Mutating an antibody Fv against aspartate 1-decarboxylase

The target is aspartate 1-decarboxylase: MRIMLKSKIHRATVTEANVNYIGSITVDKVLMEKADILPGEKVMVVDNTNGNRLETYVLEGEENSGVICMNGGSAHLVNSGDLITLLAFEVTDEIKEPKKIIVDENNKFLKYL

The starting Fv, numbered sequentially along each chain: VH: EVQLVESGGGLVQPGGSLRLSCAASGFTFGDYLMHWVRQAPGKGLEWVGLIYPKLGVPIYDPKFQDRATISADNSKNTAYLQMNSLRAEDTAVYYCARTEALALKYWGQGTLVTVSS VL: DIQMTQSPSSLSASVGDRVTITCRASRDIEDILNWYQQKPGKAPKVLIYYADDLAEGVPSRFSGSGSGTDYTLTISSLQPEDFATYYCLQDLGYPFTFGQGTKVEIK

The predicted pose of the binder on its target:
């Protein structure tokens, strides 16, 4: 069994960073569905702006809101306005194409990669 | 029709300041990033920074961050670039631009800033 | 900062020629790159976004390709209106950075 990339959301904009919440990342439901990410799923967040990396879990955000909100301790590493990439992985023996999406400047789905 | 109109350029002495304006129309101003890009005479394009008008968040190229302020007035659909401590190398045409689908699709005509003794 | 190195800085070509312009990024930019055309006295115009997607209204003789650190703009058959300066722009991370430009002149 290997750990393989399953999902990628390219270049999303952080819309809010809130240190006073339990650690997580809130992601617009449409993006989660397009990228095959479930509520509670573990993700790696890569901050394209400052180079920080962290692991957290996903909370479902309002559909079509464009929300990408860093909650709790993750908000110390990633600032509002930063560009990030989200990665999700699966344990598998199969070589499968991951679901990779890119979003526009308002975090709306643009296309599959 | 999307329109962007820069103003506020002109002749300035070294060490002086200017505030450039980008008046926007034909779209919901707060929904789009507004960029500032400059071009010195005979030279290439240089990104200065942007603002998220809905979020109120400006982002700068670090080389301008200590002397530039990018802001927006959502009630006037206008973005601003304030430049202080101007030098000869700041002589350029300054453009504002709006993204669409990750590209700088809409540009103003530019406003010329000349920094000269 | 991500540096974009564009080549050549200028070229001379005849109408009908195939022209290629390259940009090299200082690190992998994950296809997050745009191409712009600028004519003298005018604001830039977007040609290509996300490395290879042709912008609306742009003639099909323009195409983009590449991945990782190396990207190419191709004009398959140069036309008189294509004499201009061409720029790449990376927008993976701040600050966004342009290549230094390629001036395409008539031979």
């Amino acid at each position: 069994m290997r750990i393989m990339l399953k999902s990628k959301i390219h270049r999303a904009t952080v819309t809010e960073a809130n240190v006073n919440y339990i650690g997580s990342i809130t992601v617009d439901k449409v993006l989660m569905e397009k990228a095959d990410i479930l509520p509670g799923e573990k993700v790696m967040v890569v901050d394209n702006t400052n180079g920080n990396r962290l692991e957290t879990y996903v909370l479902e955000g309002e559909e079509n809101s464009g929300v990408i909100c860093m909650n709790g301790g993750s908000a110390h590493l990633v600032n509002s306005g930063d560009l990030i990439t989200l990665l999700a992985f699966e344990v598998t023996d199969e070589i499968k194409e991951p679901k990779k999406i890119i979003v526009d400047e308002n975090n709306k789905f643009l296309k599959y990669l | 029709e999307v329109q962007l109109v820069e103003s506020g350029g002109g002749l300035v002495q070294p060490g002086g300041s200017l505030r450039l304006s980008c008046a926007a129309s034909g779209f919901t101003f707060g929904d789009y990033l507004m960029h500032w890009v400059r071009q010195a005479p005979g030279k290439g394009l240089e990104w200065v920074g942007l603002i998220y008008p809905k979020l109120g968040v400006p982002i700068y190229d670090p080389k301008f961050q200590d002397r530039a302020t990018i802001s927006a007035d959502n009630s006037k659909n206008t973005a601003y670039l304030q430049m202080n401590s101007l030098r000869a190398e700041d002589t350029a045409v300054y453009y504002c631009a709006r993204t669409e689908a990750l590209a700088l699709k809409y540009w103003g005509q530019g406003t010329l800033v000349t920094v000269s003794s | 900062d991500i540096q974009m190195t564009q080549s050549p800085s200028s070229l001379s070509a005849s109408v009908g020629d195939r022209v290629t312009i390259t940009c090299r990024a200082s690190r992998d930019i994950e296809d997050i790159l745009n191409w712009y055309q600028q004519k003298p006295g005018k604001a830039p115009k977007v040609l290509i976004y996300y490395a290879d997607d042709l912008a609306e209204g742009v003639p099909s003789r323009f195409s983009g390709s590449g991945s990782g650190t190396d990207y190419t703009l191709t004009i398959s058959s140069l036309q008189p209106e294509d004499f201009a300066t061409y720029y790449c722009l990376q927008d993976l991370g701040y600050p966004f950075t342009f290549g230094q430009g390629t001036k395409v002149e008539i031979k």

All structures and binding outcomes described here are computed predictions rather than measurements.

What happens when the starting design takes light-chain Y50R and D53Y together? The mutant is a far poorer predicted binder, so the starting design remains the current lead. In CDR-L2, Y50 rests against target I102 and K111, while D53 forms a salt bridge with that lysine. The mutant has no reliable pose. Removing an acid and adding a positive charge beside a lysine is plausibly unfavorable, but neither mutation can be blamed alone.

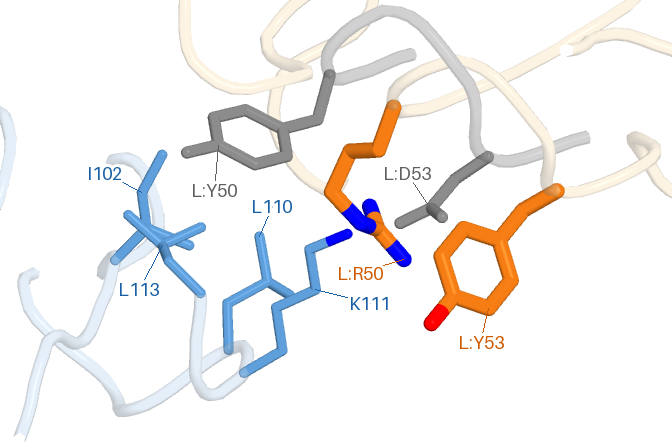
Light-chain Y50R and D53Y near target I102, L110, K111 and L113, with old side chains gray, new ones orange and target residues blue. Throughout, dashed lines are the polar contacts of just the one model drawn; some don't hold up in repeat predictions, and the text doesn't count them.

How does light-chain F96Q, in CDR-L3, fare? It underperforms in silico and is dropped. The phenylalanine lies against target L83, whereas glutamine only grazes target R11, and light-chain Y94 also loses its contact with target T49. A polar amide is probably a poor substitute for a ring beside a hydrophobic leucine.

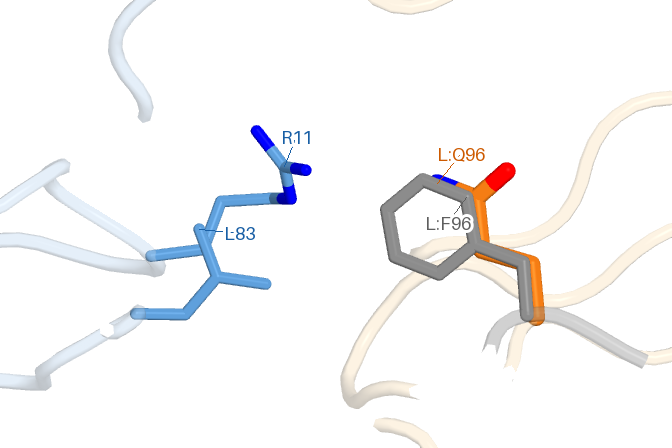
Light-chain F96Q with target R11 and L83.

What comes of pairing heavy-chain L102A with light-chain L92P? The pair underperforms by a wide margin in silico and is discarded. Heavy-chain L102, in CDR-H3, nestles among target R11, I102, D104 and L110 and makes a backbone hydrogen bond to target E105. Light-chain L92, in CDR-L3, only brushes target N48 and L83. The mutant cannot be placed with confidence. Alanine may leave a gap and proline may distort its loop, though these effects cannot be separated.

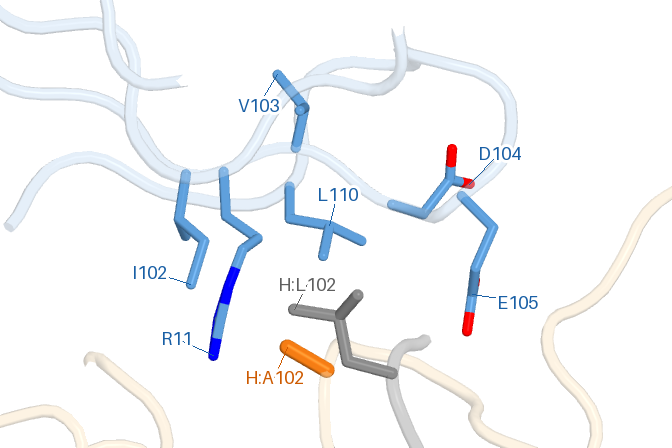
Heavy-chain L102A among target R11, I102, D104, E105 and L110.

What does light-chain L92F do? It gives a better predicted binder, which becomes the current lead. Where leucine hardly reached the target, phenylalanine settles against target N48 and makes a backbone hydrogen bond to it. Nearby, light-chain D91 gains a salt bridge with target R11, and light-chain Y94 a backbone hydrogen bond to target T49. The larger side chain seems to fill spare room and help seat CDR-L3.

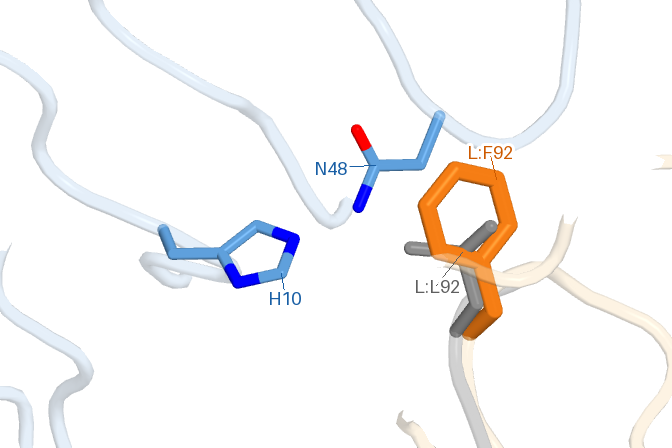
Light-chain L92F with target H10 and N48.

How does light-chain Y94F, in the same loop, compare? It is a poorer predicted binder than the current lead and is not kept. Tyrosine touches target L83 and makes the backbone hydrogen bond to target T49. Phenylalanine touches target R11 and L83 but lacks that bond, and the pose shifts. Heavy-chain L55 and V57 now reach target G81, while heavy-chain L102 leaves target R11 and light-chain E30 loses its hydrogen bond to target H10. The hydroxyl may help hold the original orientation.

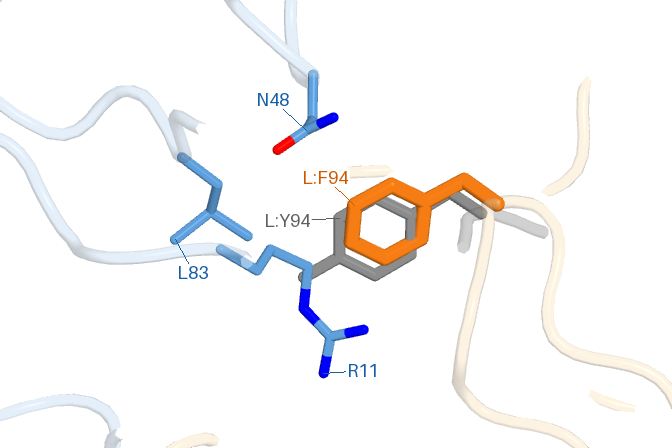
Light-chain Y94F with target R11, N48 and L83, the old binder laid onto the new pose.

What is the effect of light-chain D91N in CDR-L3? The mutant underperforms in silico, so aspartate stays. Asparagine preserves the backbone hydrogen bond to target R11 but cannot form the salt bridge. Because the two side chains are so alike in shape, the result suggests that negative charge near this arginine matters.

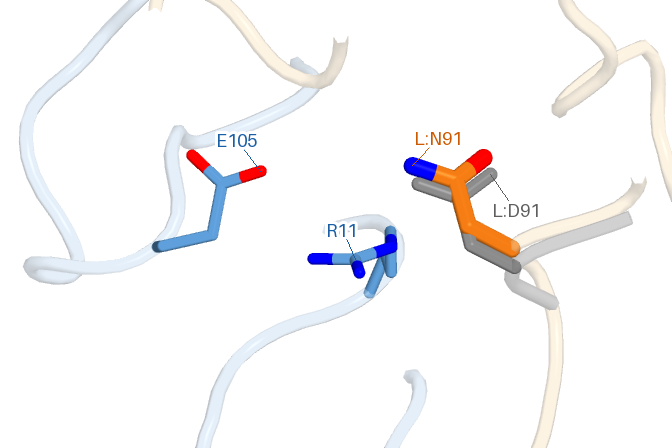
Light-chain D91N with target R11 and E105.

What about light-chain Y94S? This is a poorer predicted binder and is set aside. Serine makes no lasting contact, giving up tyrosine's interactions with target T49 and L83. Heavy-chain I59 picks up a contact with that leucine, but light-chain E30 loses its hydrogen bond to target H10. Taken with the phenylalanine result, this implies that neither a ring nor a hydroxyl alone replaces tyrosine.

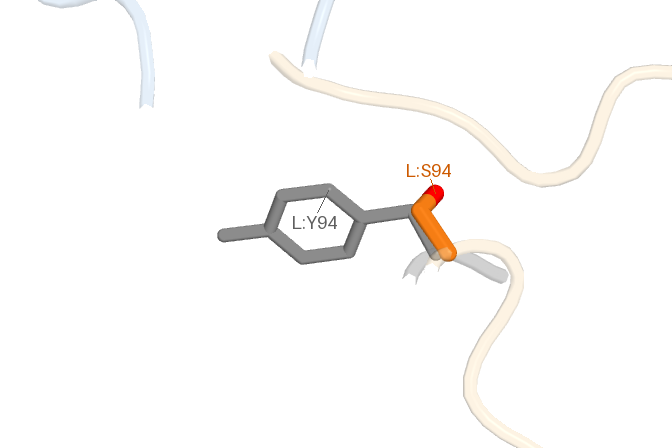
Light-chain Y94S, the old binder laid onto the new pose, with no target residue near enough to draw.

How do heavy-chain L102V and light-chain D91R fare together? They make a much poorer predicted binder, and the current lead stands. The leucine had fitted against target R11, I102, D104 and L110, and the aspartate had paired with that arginine. No dependable pose emerges for the mutant. Valine has less reach, and the new arginine could repel the target's, so either or both may be responsible.

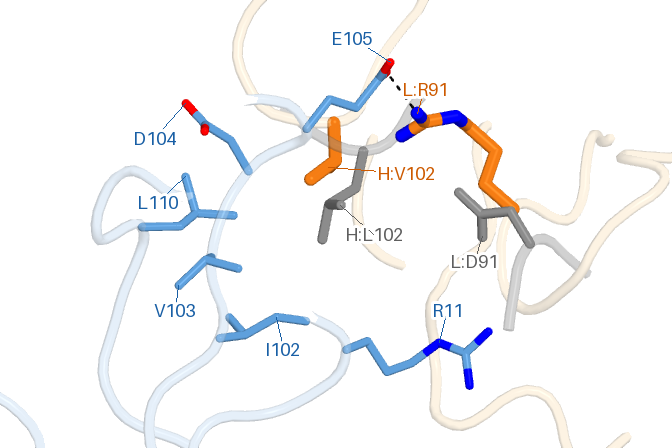
Heavy-chain L102V and light-chain D91R with target R11, I102, D104, E105 and L110.

What follows from combining heavy-chain Y52E with light-chain Y94F? The mutant greatly underperforms in silico and is dropped. Heavy-chain Y52, in CDR-H2, has no persistent contact in the current lead, while its replacement touches target G81. Light-chain F94 again trades the bond to target T49 for contact with target R11. The pose moves, and despite a new salt bridge from light-chain E30 to target K100, heavy-chain contacts with target R11, E105 and N106 are lost. Glutamate may add to the cost of Y94F, but it is not tested alone.

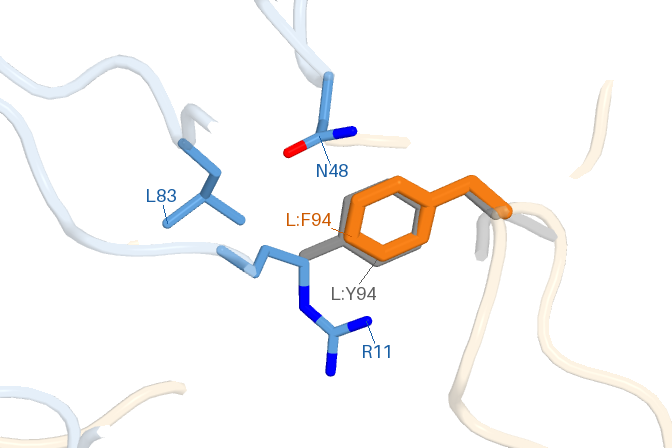
Light-chain Y94F near target R11, N48 and L83, the old binder laid onto the new pose.

How does light-chain F96I perform? It is a far poorer predicted binder and is not carried forward. Phenylalanine leans on target L83, and with isoleucine the complex has no trustworthy pose. Since glutamine also falls short here, the position appears to need the ring's size or flat shape, beyond hydrophobicity alone.

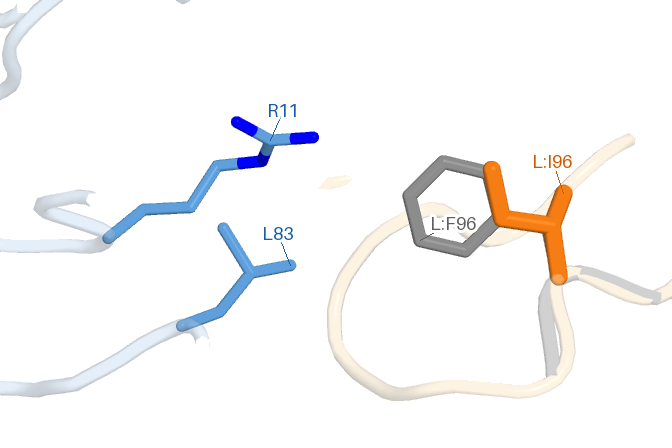
Light-chain F96I with target R11 and L83, the mutant laid onto the earlier design's pose.

What does light-chain I32D, in CDR-L1, bring? It outperforms the current lead in silico and takes its place, with light-chain L92F retained. Isoleucine simply lay against target H10 and R11. Aspartate still touches the histidine, hydrogen-bonds to it and forms a salt bridge with the arginine. Light-chain F92 also gains contact with target H10, although light-chain E30 loses its hydrogen bond there. An acid seems to complement this basic patch better than a hydrocarbon does.

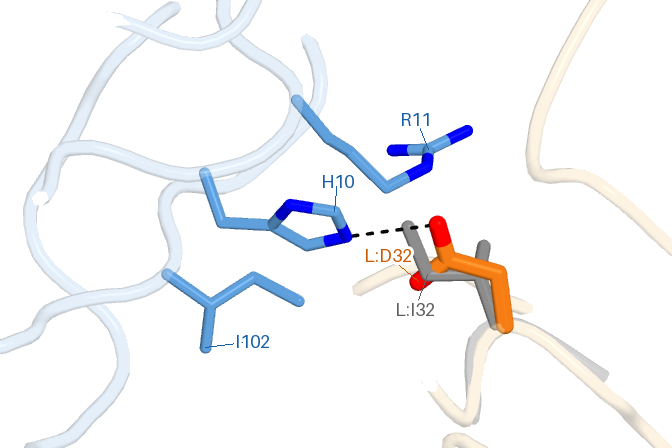
Light-chain I32D with target H10, R11 and I102.

What happens with light-chain E30D and Y94S together? The result is a much poorer predicted binder, and neither mutation is kept. In CDR-L1, the shorter acid maintains the salt bridge with target K8 and the contact with target H10. Serine touches target T49 but loses the backbone hydrogen bond to it and the contact with target L83. Heavy-chain L102 also parts from target L110, and light-chain Y50 from target K111. Serine was unfavorable on its own earlier, but the share due to E30D is unknown.

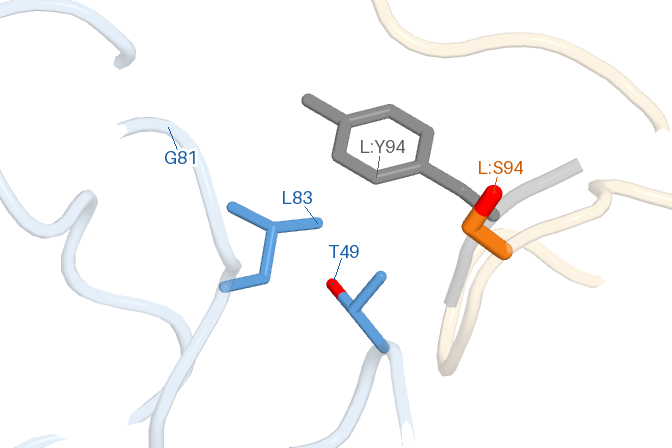
Light-chain Y94S with target T49, G81 and L83.

How does light-chain D91N fare on the current lead? It performs about the same in silico, so the lead is unchanged. As before, the backbone hydrogen bond to target R11 survives and the salt bridge goes. Light-chain D32 now offers that arginine another acidic partner, which may explain why the loss is tolerated. A mutation's effect can depend on its neighbors.

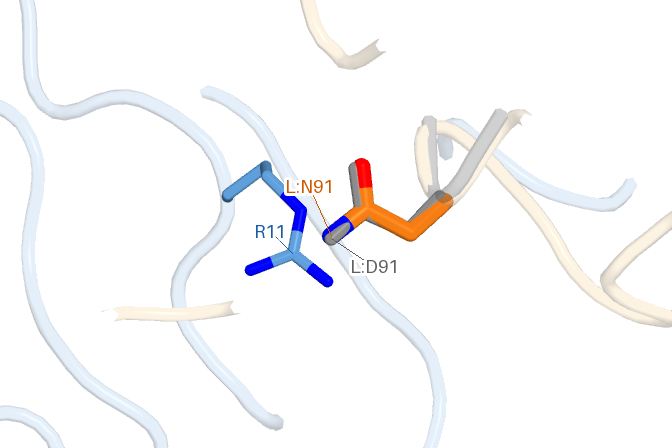
Light-chain D91N with target R11.

What is the effect of heavy-chain D31E, in CDR-H1? The mutant is a comparable predicted binder and is not adopted. Both residues make a backbone hydrogen bond to target N106, and such a bond would be expected to depend little on side-chain length. An added contact between heavy-chain I59 and target G81 brings no evident benefit.

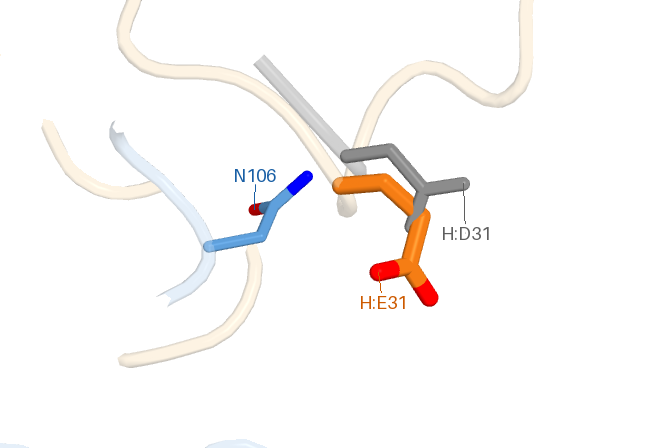
Heavy-chain D31E with target N106.

What comes of heavy-chain P53L together with light-chain G93A? The mutant is a better predicted binder, and both mutations join the current lead. Heavy-chain position 53, in CDR-H2, has no stable target contact as either proline or leucine. In CDR-L3, glycine only skimmed target N48 and T49, whereas alanine sits against that threonine, and light-chain Y94 gains a hydrogen bond to the backbone of target G81. The added methyl group is a plausible explanation, but an indirect effect of replacing the proline cannot be excluded.

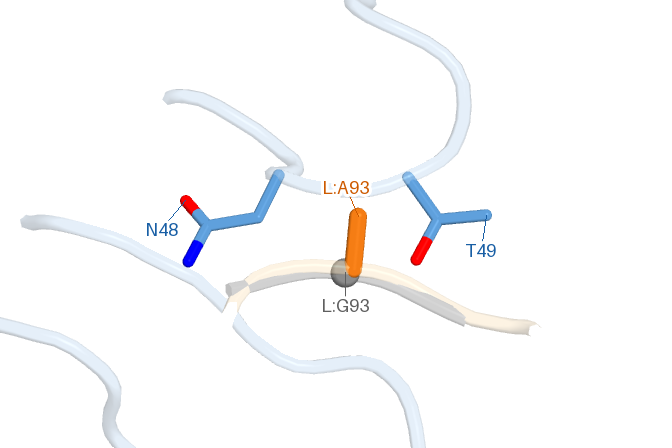
Light-chain G93A with target N48 and T49.

How do heavy-chain L55I and A103R perform together? They come out about level with the current lead in silico and are left out. In CDR-H2, isoleucine touches target T15 as leucine did, and in CDR-H3 neither alanine nor arginine holds a target contact. Light-chain D32 regains its salt bridge with target R11, which is missing from the current lead's model, without a clear overall gain.

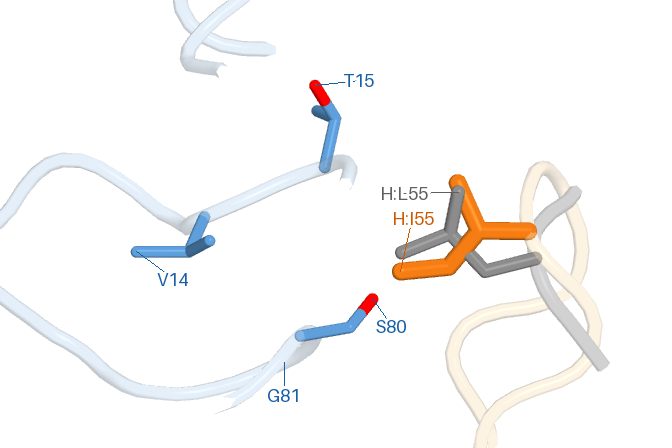
Heavy-chain L55I with target V14, T15, S80 and G81.

What does light-chain D91N do in this background? It is a similar predicted binder, so aspartate remains. Asparagine keeps the backbone hydrogen bond to target R11 and loses the salt bridge, while light-chain D32 gains one with that arginine. This exchange supports the idea that one well-placed acid can be enough.

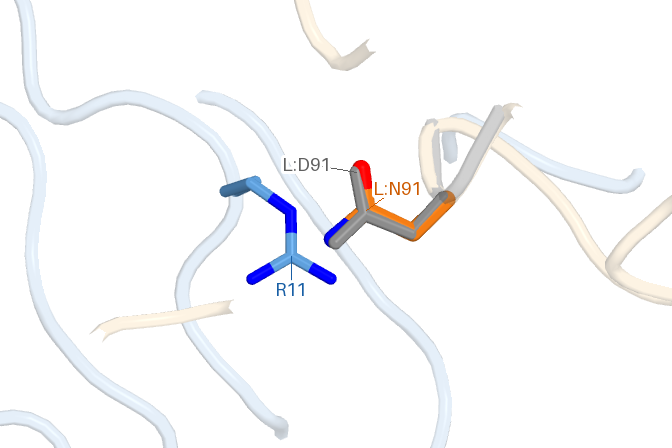
Light-chain D91N beside target R11.

The best design overall carries heavy-chain P53L and light-chain I32D, L92F and G93A. It is a far better predicted binder than the starting design, and its interface is modelled with confidence.

Its sequence is: VH: EVQLVESGGGLVQPGGSLRLSCAASGFTFGDYLMHWVRQAPGKGLEWVGLIYLKLGVPIYDPKFQDRATISADNSKNTAYLQMNSLRAEDTAVYYCARTEALALKYWGQGTLVTVSS VL: DIQMTQSPSSLSASVGDRVTITCRASRDIEDDLNWYQQKPGKAPKVLIYYADDLAEGVPSRFSGSGSGTDYTLTISSLQPEDFATYYCLQDFAYPFTFGQGTKVEIK

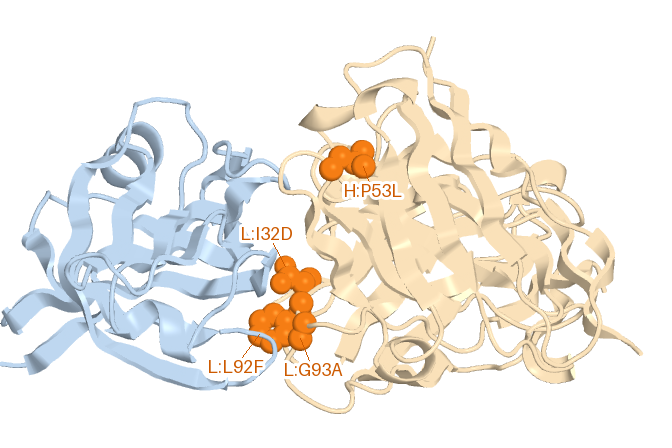
The whole final complex, with the target pale blue, the binder pale orange and side chains that differ from the start as orange spheres.

For this target, the predictions favor acidic side chains facing its K8, H10 and R11, supplied by light-chain E30, D32 and D91. The charge at light-chain 91 appears dispensable once light-chain D32 is present. They also favor an aromatic CDR-L3 on the light chain: F92 against target H10 and N48, Y94 spanning target T49, G81 and L83, and F96 against target L83. A small alanine at light-chain 93 fits against target T49, though its benefit is seen only alongside heavy-chain P53L.

The favored designs retain heavy-chain L102 against target I102, D104 and L110, along with the ring of light-chain Y50 and the acid of light-chain D53 at target K111. The evidence for these comes from paired mutations, as does the caution against arginine near target R11 or K111 and proline at light-chain 92. Conservative swaps at heavy-chain 31 and 55 appear to matter little. Most directly, the predictions argue against replacing light-chain Y94 or F96, or leaving target R11 without an acidic partner.